Point mutations in a nanobody designed against an XkdX family protein

The target is an XkdX family protein from Lactobacillaceae, or possibly one domain of it.

Target sequence: MELTATDYEILKAIYTGRVSSGTPVNHFVDYCDNVIGGDPKPLVAAGYIVTDHNEINGLTEKGTKAYEAHAAQESNS

Starting nanobody, numbered sequentially along the chain: QVQLQESGGGLVQAGGSLRLSCAVSGITVSTYNNYWYRQAPGKQRELVAIIDTRGDIDYADSAKGRFTISRDNTKNTVYLQMDNLKPEDTAVYYCNAAYRRREYWGQGTQVTVSS

This is the structural model for those sequences.
Amino acid sequence: MELTATDYEILKAIYTGRVSSGTPVNHFVDYCDNVIGGDPKPLVAAGYIVTDHNEINGLTEKGTKAYEAHAAQESNS
Amino acid sequence: QVQLQESGGGLVQAGGSLRLSCAVSGITVSTYNNYWYRQAPGKQRELVAIIDTRGDIDYADSAKGRFTISRDNTKNTVYLQMDNLKPEDTAVYYCNAAYRRREYWGQGTQVTVSS
Repeated sequence: MELTATDYEILKAIYTGRVSSGTPVNHFVDYCDNVIGGDPKPLVAAGYIVTDHNEINGLTEKGTKAYEAHAAQESNS
Repeated sequence: QVQLQESGGGLVQAGGSLRLSCAVSGITVSTYNNYWYRQAPGKQRELVAIIDTRGDIDYADSAKGRFTISRDNTKNTVYLQMDNLKPEDTAVYYCNAAYRRREYWGQGTQVTVSS
């Protein structure tokens, strides 16, 4: 899956704690839509975001590595 | 019993201000993420503002620079200060408290902005 700039902003929001663990999935979807301008559902389906009992519980290892790699590339450009 | 009660809506001229209150009983408001949503006739409900359990605040693009969410933990109340109101802000405004598998909605308060 190729991630867009908006996808990375979604991962960043979770990584930095701007969207806290325990946030219900439907409110997180609305946050992504209305605050960021993105859709987190493909990221959940592709295994970047931990969801439990209809709530967000952080990034997976895959999601963490993807965000950190992206952030490192931006600082090197 | 958990209850969220919105107040402070009404009719206001464009460019005016309103302060909405969401008085909460039955839960401690600061242990939940607190949301303001709005829904205009014929439109989908949209997120306006968030204050989370840590006090971190975010706004929808439509609200940035004009609306301010706040929380008073001693009164167990969440506020939405709305400034420079426009006719497109006309909607029913809802407060919401949600964390983990618990979610509570208020019944809404009407805000009408005349040109």

All structures and binding effects described here come from computation, and none from experiment.

The first candidate combines Y35F in CDR1 with Y59A in CDR2 and is predicted to be very harmful relative to the starting design. In that parent, binder Y35 rests against target H27, while binder Y59 only grazes target V35. The mutant cannot be placed reliably on the target, so the cost cannot be divided between the lost hydroxyl at 35 and the lost ring at 59. Neither mutation is kept.

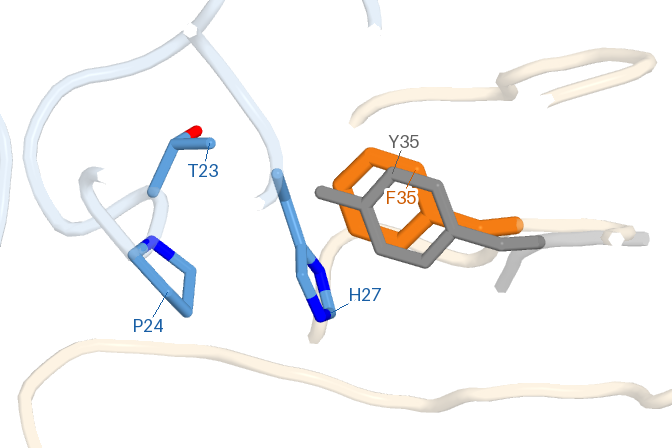
Y35F beside target T23, P24 and H27, with the old side chain in gray, the new one in orange and the target residues in blue. Dashes in these pictures mark polar contacts in a single prediction; the text follows the consensus of the predictions, so the two can differ.

I50L, in CDR2, is predicted to be helpful. Both isoleucine and leucine lie against Y31 on a target helix, so the contact partner is unchanged. Leucine branches one carbon farther from the backbone, which may fit the aromatic ring better at the same size and hydrophobicity. This candidate becomes the parent.

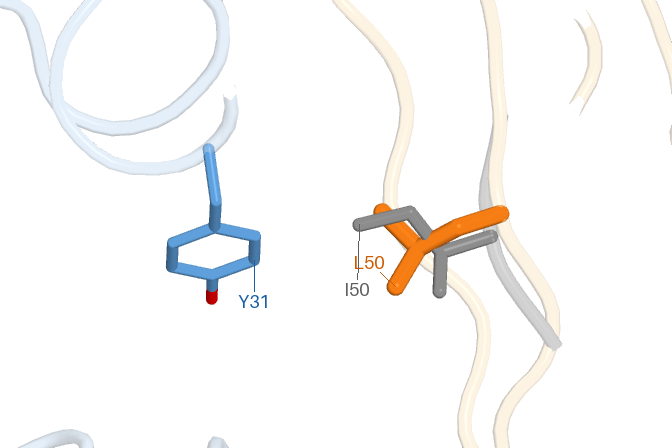
I50L with target Y31.

Y35G is predicted to be strongly harmful and is discarded. Glycine removes the binder ring that sits against target H27, and no dependable binding arrangement emerges. The likely causes are a gap beside the histidine and a more flexible binder backbone.

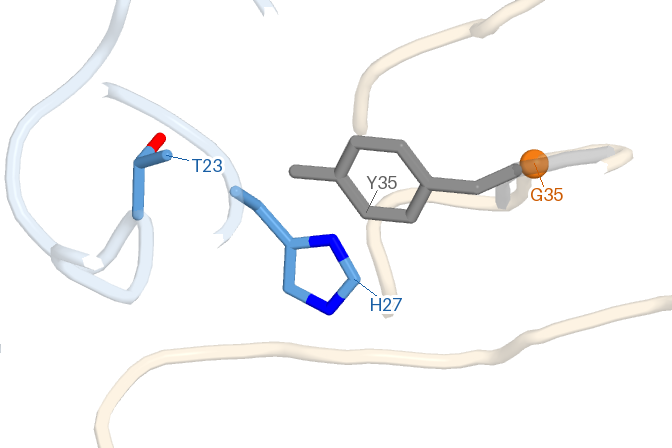
Y35G laid onto the parent's pose, with target T23 and H27.

In CDR3, Y99L is predicted to be helpful. Leucine keeps the contact with target G22 but gives up the tyrosine's hydrogen bond to the backbone of target S21. Binder R100 loses its packing against target G22 and E55 and its salt bridge to E55, and instead bonds to E55 through its backbone. Binder W105 also comes to rest against target H27. A smaller side chain may let CDR3 settle more favorably, and the mutation is carried forward.

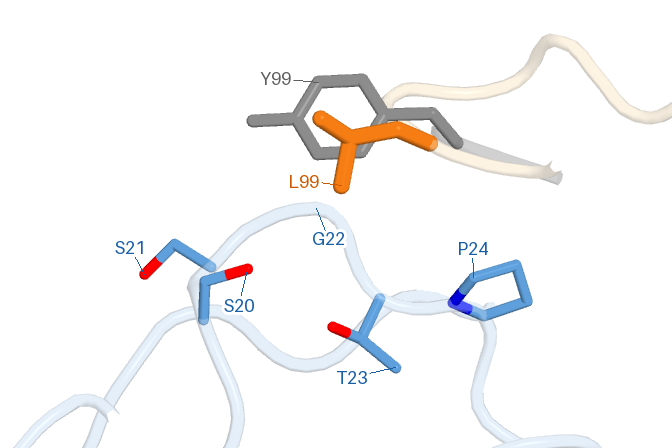
Y99L with the target stretch from S20 to P24.

The CDR1 mutation N33T is predicted to be harmless, with no gain. The asparagine's hydrogen bond to target T23 disappears, and threonine finds no lasting partner. Binder D56 also loses contact with target R18, and binder R100 its backbone bond to target E55. The T23 bond therefore seems dispensable, but the parent stays as it is.

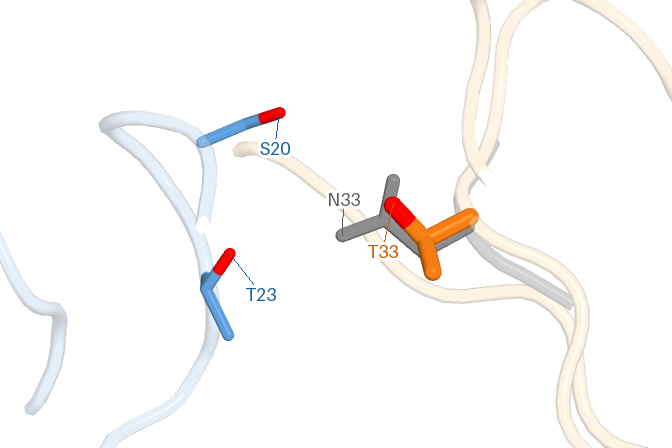
N33T with target S20 and T23.

Together, D52N in CDR2 and R100D in CDR3 are predicted to be helpful. Binder D52 hardly reaches target R18, whereas N52, whose amide can donate a hydrogen bond, engages that residue's backbone. Binder R54 shifts its hydrogen bond from the backbone of target G17 to that of T16 while lying against G17, and binder D58 gains packing against R18. At binder position 100, aspartate preserves the backbone bonds to target G22 and E55, despite bringing a negative charge near E55. The new N52 bond is a plausible source of the gain, but neither mutation is tested alone. Both enter the parent.

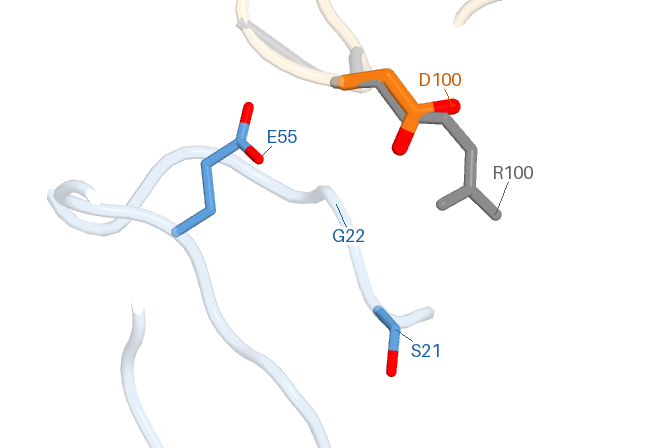
R100D with target S21, G22 and E55.

N96Q lengthens a CDR3 side chain by one methylene and is predicted to be very harmful. Binder N96 hydrogen-bonds to target H27, but with glutamine the complex has no well-defined arrangement. Since the amide group is the same, the position appears to depend on reach and available space. N96 is retained.

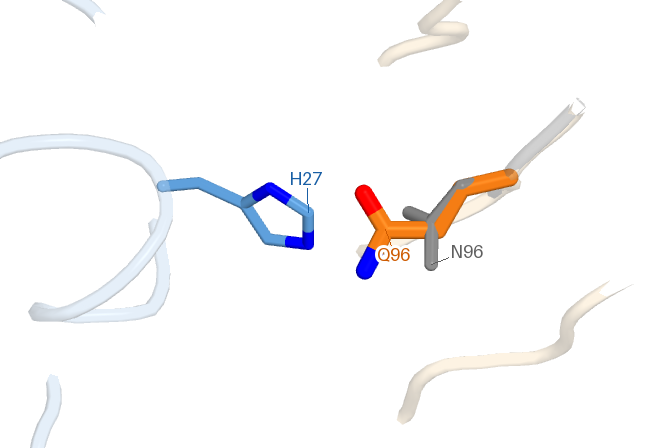
N96Q laid onto the parent's pose, with target H27.

The pairing of N33D with D56N is predicted to be harmless but no improvement. Binder residue 33 trades its hydrogen bond to target T23 for one to S20, and CDR2 residue 56 stays against target R18 without its charge. Binder N52 gains a bond to the backbone of target G17, while binder R54 and D58 lose packing against G17 and R18, respectively. These shifts may be minor or may offset each other, and the pair is not adopted.

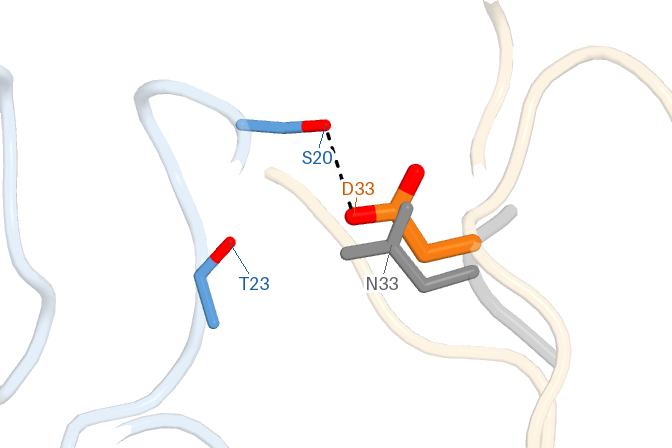
N33D with target S20 and T23.

For D58Q, in CDR2, the predicted effect is severely harmful. Binder D58 forms a salt bridge with target R18, hydrogen-bonds to Y31, and fits against both of these and V35. Glutamine is longer and neutral, so it cannot supply the salt bridge, and the mutant has no credible modelled placement. The parent keeps its aspartate.

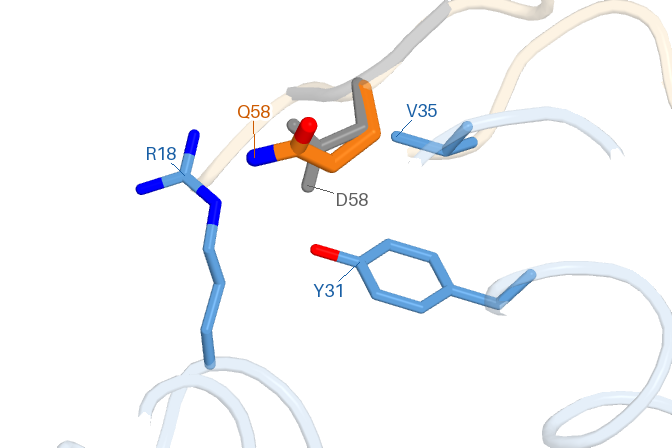
D58Q laid onto the parent's pose, with target R18, Y31 and V35.

A candidate carrying Y35Q and R54E is predicted to be very harmful. Binder Q35 only brushes target H27, and binder N96 loses its hydrogen bond to that histidine. In CDR2, E54 keeps neither the arginine's bond to the backbone of target T16 nor its contact with G17, consistent with a carboxylate being unable to donate to a backbone carbonyl. A new salt bridge from binder R45 to target D30 does not compensate. Either mutation could be responsible, and both are dropped.

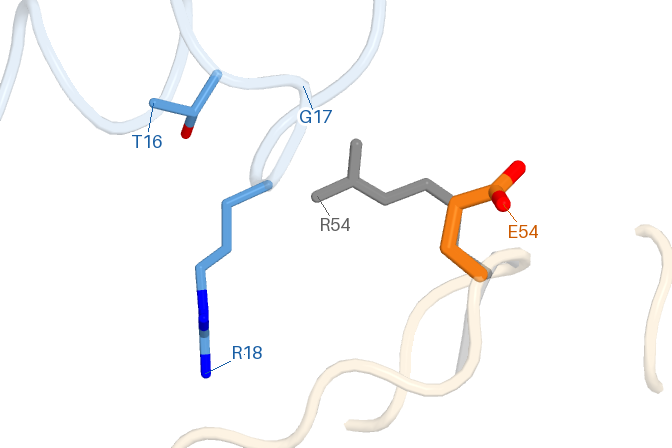
R54E with target T16, G17 and R18.

D100I is predicted to be highly harmful and is set aside. It removes the like charge near target E55, yet the complex can no longer be modelled with confidence. Binder residue 100 holds target G22 and E55 through its main chain, and isoleucine, which branches right next to the backbone, may disfavor the loop shape those bonds require.

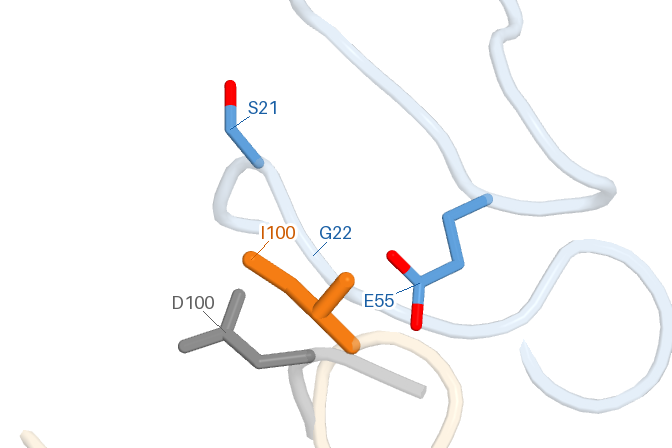
D100I laid onto the parent's pose, with target S21, G22 and E55.

Y35R is predicted to be very harmful as well. A flexible, positively charged side chain replaces the binder ring against target H27, and the binding arrangement becomes uncertain. Along with the glycine result, this suggests that the site needs the shape of tyrosine, which bulk alone does not supply. Y35 stays.

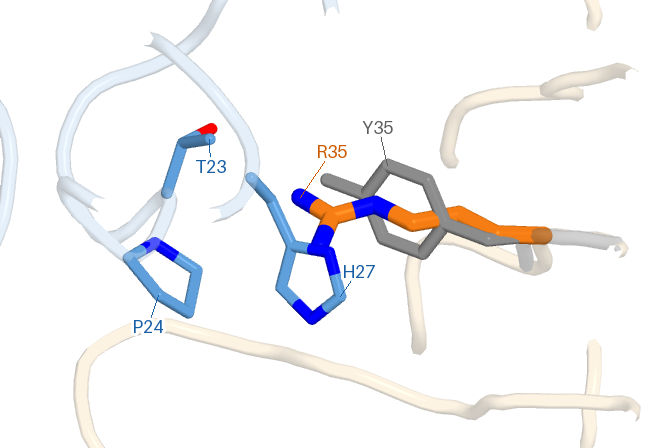
Y35R laid onto the parent's pose, with target T23, P24 and H27.

Enlarging a CDR3 side chain through A98I is predicted to be strongly harmful. Alanine touches target P24, while isoleucine reaches both P24 and H27. Binder E103 also gains packing against H27, but binder N96 loses its hydrogen bond there, L99 leaves target G22, and N33 switches from target T23 to S20. The extra bulk seems to displace neighboring interactions worth more than the added contact, and the mutation is rejected.

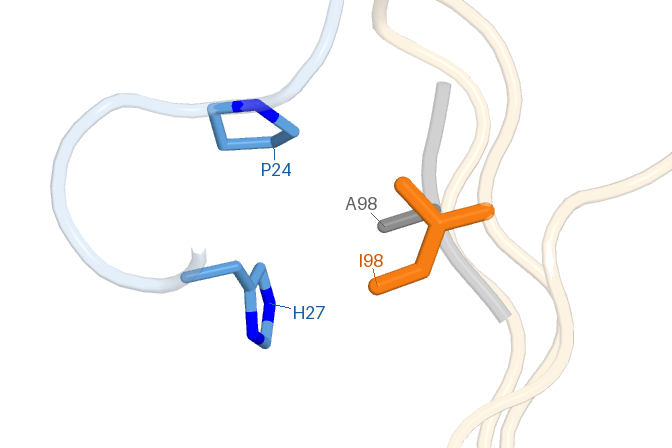
A98I with target P24 and H27.

L99I is predicted to be harmless, leaving the design about level with the parent. Isoleucine lies against target G22 just as leucine does, suggesting that either medium-sized aliphatic side chain suits this binder position. L99 remains in place.

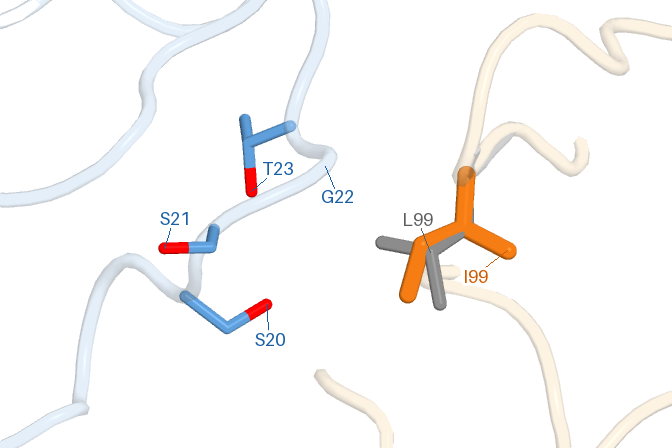
L99I with target S20, S21, G22 and T23.

With D58Y, the prediction is a very harmful change. The mutant has no trustworthy placement on the target. Tyrosine offers a hydroxyl but no charge to pair with target R18, and its ring may be too large for the space among R18, Y31 and V35. It is not carried forward.

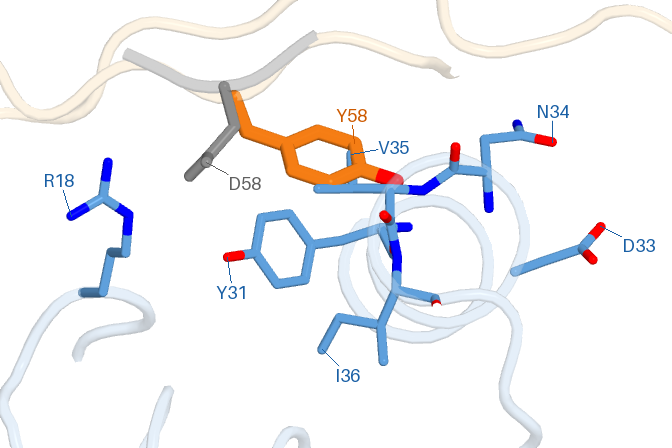
D58Y laid onto the parent's pose, with target R18, Y31 and D33 through I36.

D58M is likewise predicted to be very harmful, and the position of the nanobody is again unresolved. Methionine is flexible and could in principle cover target Y31 and V35, but it reproduces neither the salt bridge nor the hydrogen bond of binder D58. All three replacements are larger and uncharged, so the need could be for charge, compactness or both. D58 is kept.

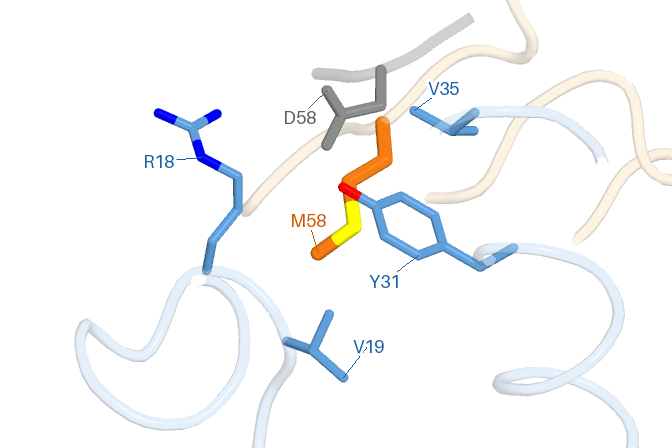
D58M with target R18, V19, Y31 and V35.

D100Y is predicted to be harmless, without a net benefit. Tyrosine maintains the binder's backbone bonds to target G22 and E55, removes the like charge, lies against S21 and G22, and adds a hydrogen bond to the S21 backbone. The contacts do not explain why these additions bring no gain. The tolerance of arginine, aspartate and tyrosine does fit the idea that branching is the difficulty with isoleucine. The parent is unchanged.

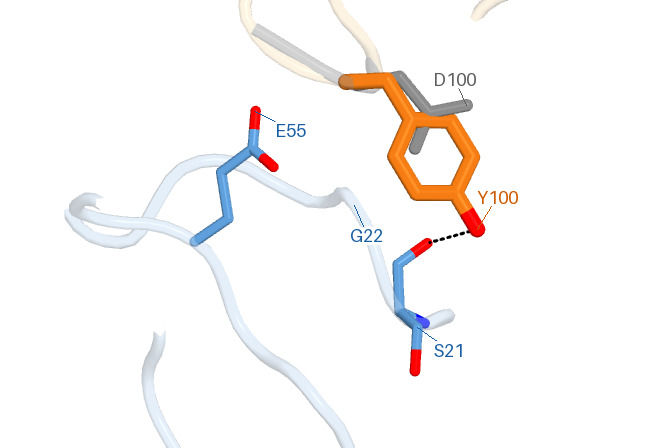
D100Y with target S21, G22 and E55.

The CDR3 mutation R101K is predicted to be harmless and offers no advantage. Lysine, like arginine, rests against target H53 and E55 and bonds to E55 through its backbone. The guanidinium group thus appears unnecessary, although the parent retains R101.

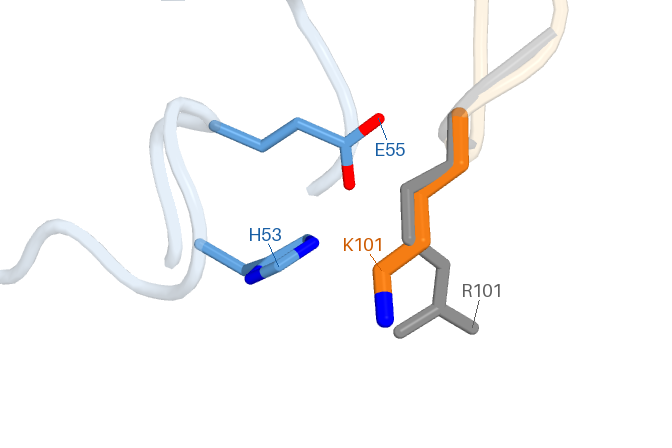
R101K with target H53 and E55.

The best design overall carries I50L, D52N, Y99L and R100D. It is predicted to be a large improvement on the starting nanobody, and its interface is modelled with confidence.

Final sequence: QVQLQESGGGLVQAGGSLRLSCAVSGITVSTYNNYWYRQAPGKQRELVALINTRGDIDYADSAKGRFTISRDNTKNTVYLQMDNLKPEDTAVYYCNAALDRREYWGQGTQVTVSS

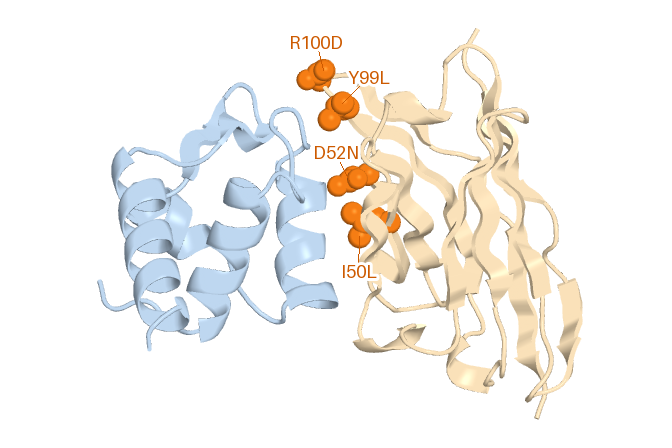
The final complex, with the target in pale blue, the binder in pale orange and the side chains that differ from the start as orange spheres.

The predictions favor a binder that fits closely around target H27 and pairs a short acidic side chain with target R18. At H27, this means tyrosine at binder position 35, asparagine at 96 and a small residue such as alanine at 98, next to target P24. At R18, it means aspartate at binder position 58, which also engages target Y31 and V35. Leucine is preferred to isoleucine at 50, against target Y31. Hydrogen-bond donors at binder 52 and 54 appear to suit the backbone of target T16 to R18, though neither is tested alone. Binder Y37, L47, A60 and D61 line the target helix from H27 to N34, but are never varied.

Along CDR3, the predictions favor leucine or isoleucine at 99, a residue at 100 that preserves the backbone bonds to target G22 and E55, and arginine or lysine at 101. Binder position 33 seems permissive toward small polar residues. The changes to avoid are replacing Y35 or D58, lengthening N96, adding bulk at 98 and placing isoleucine at 100.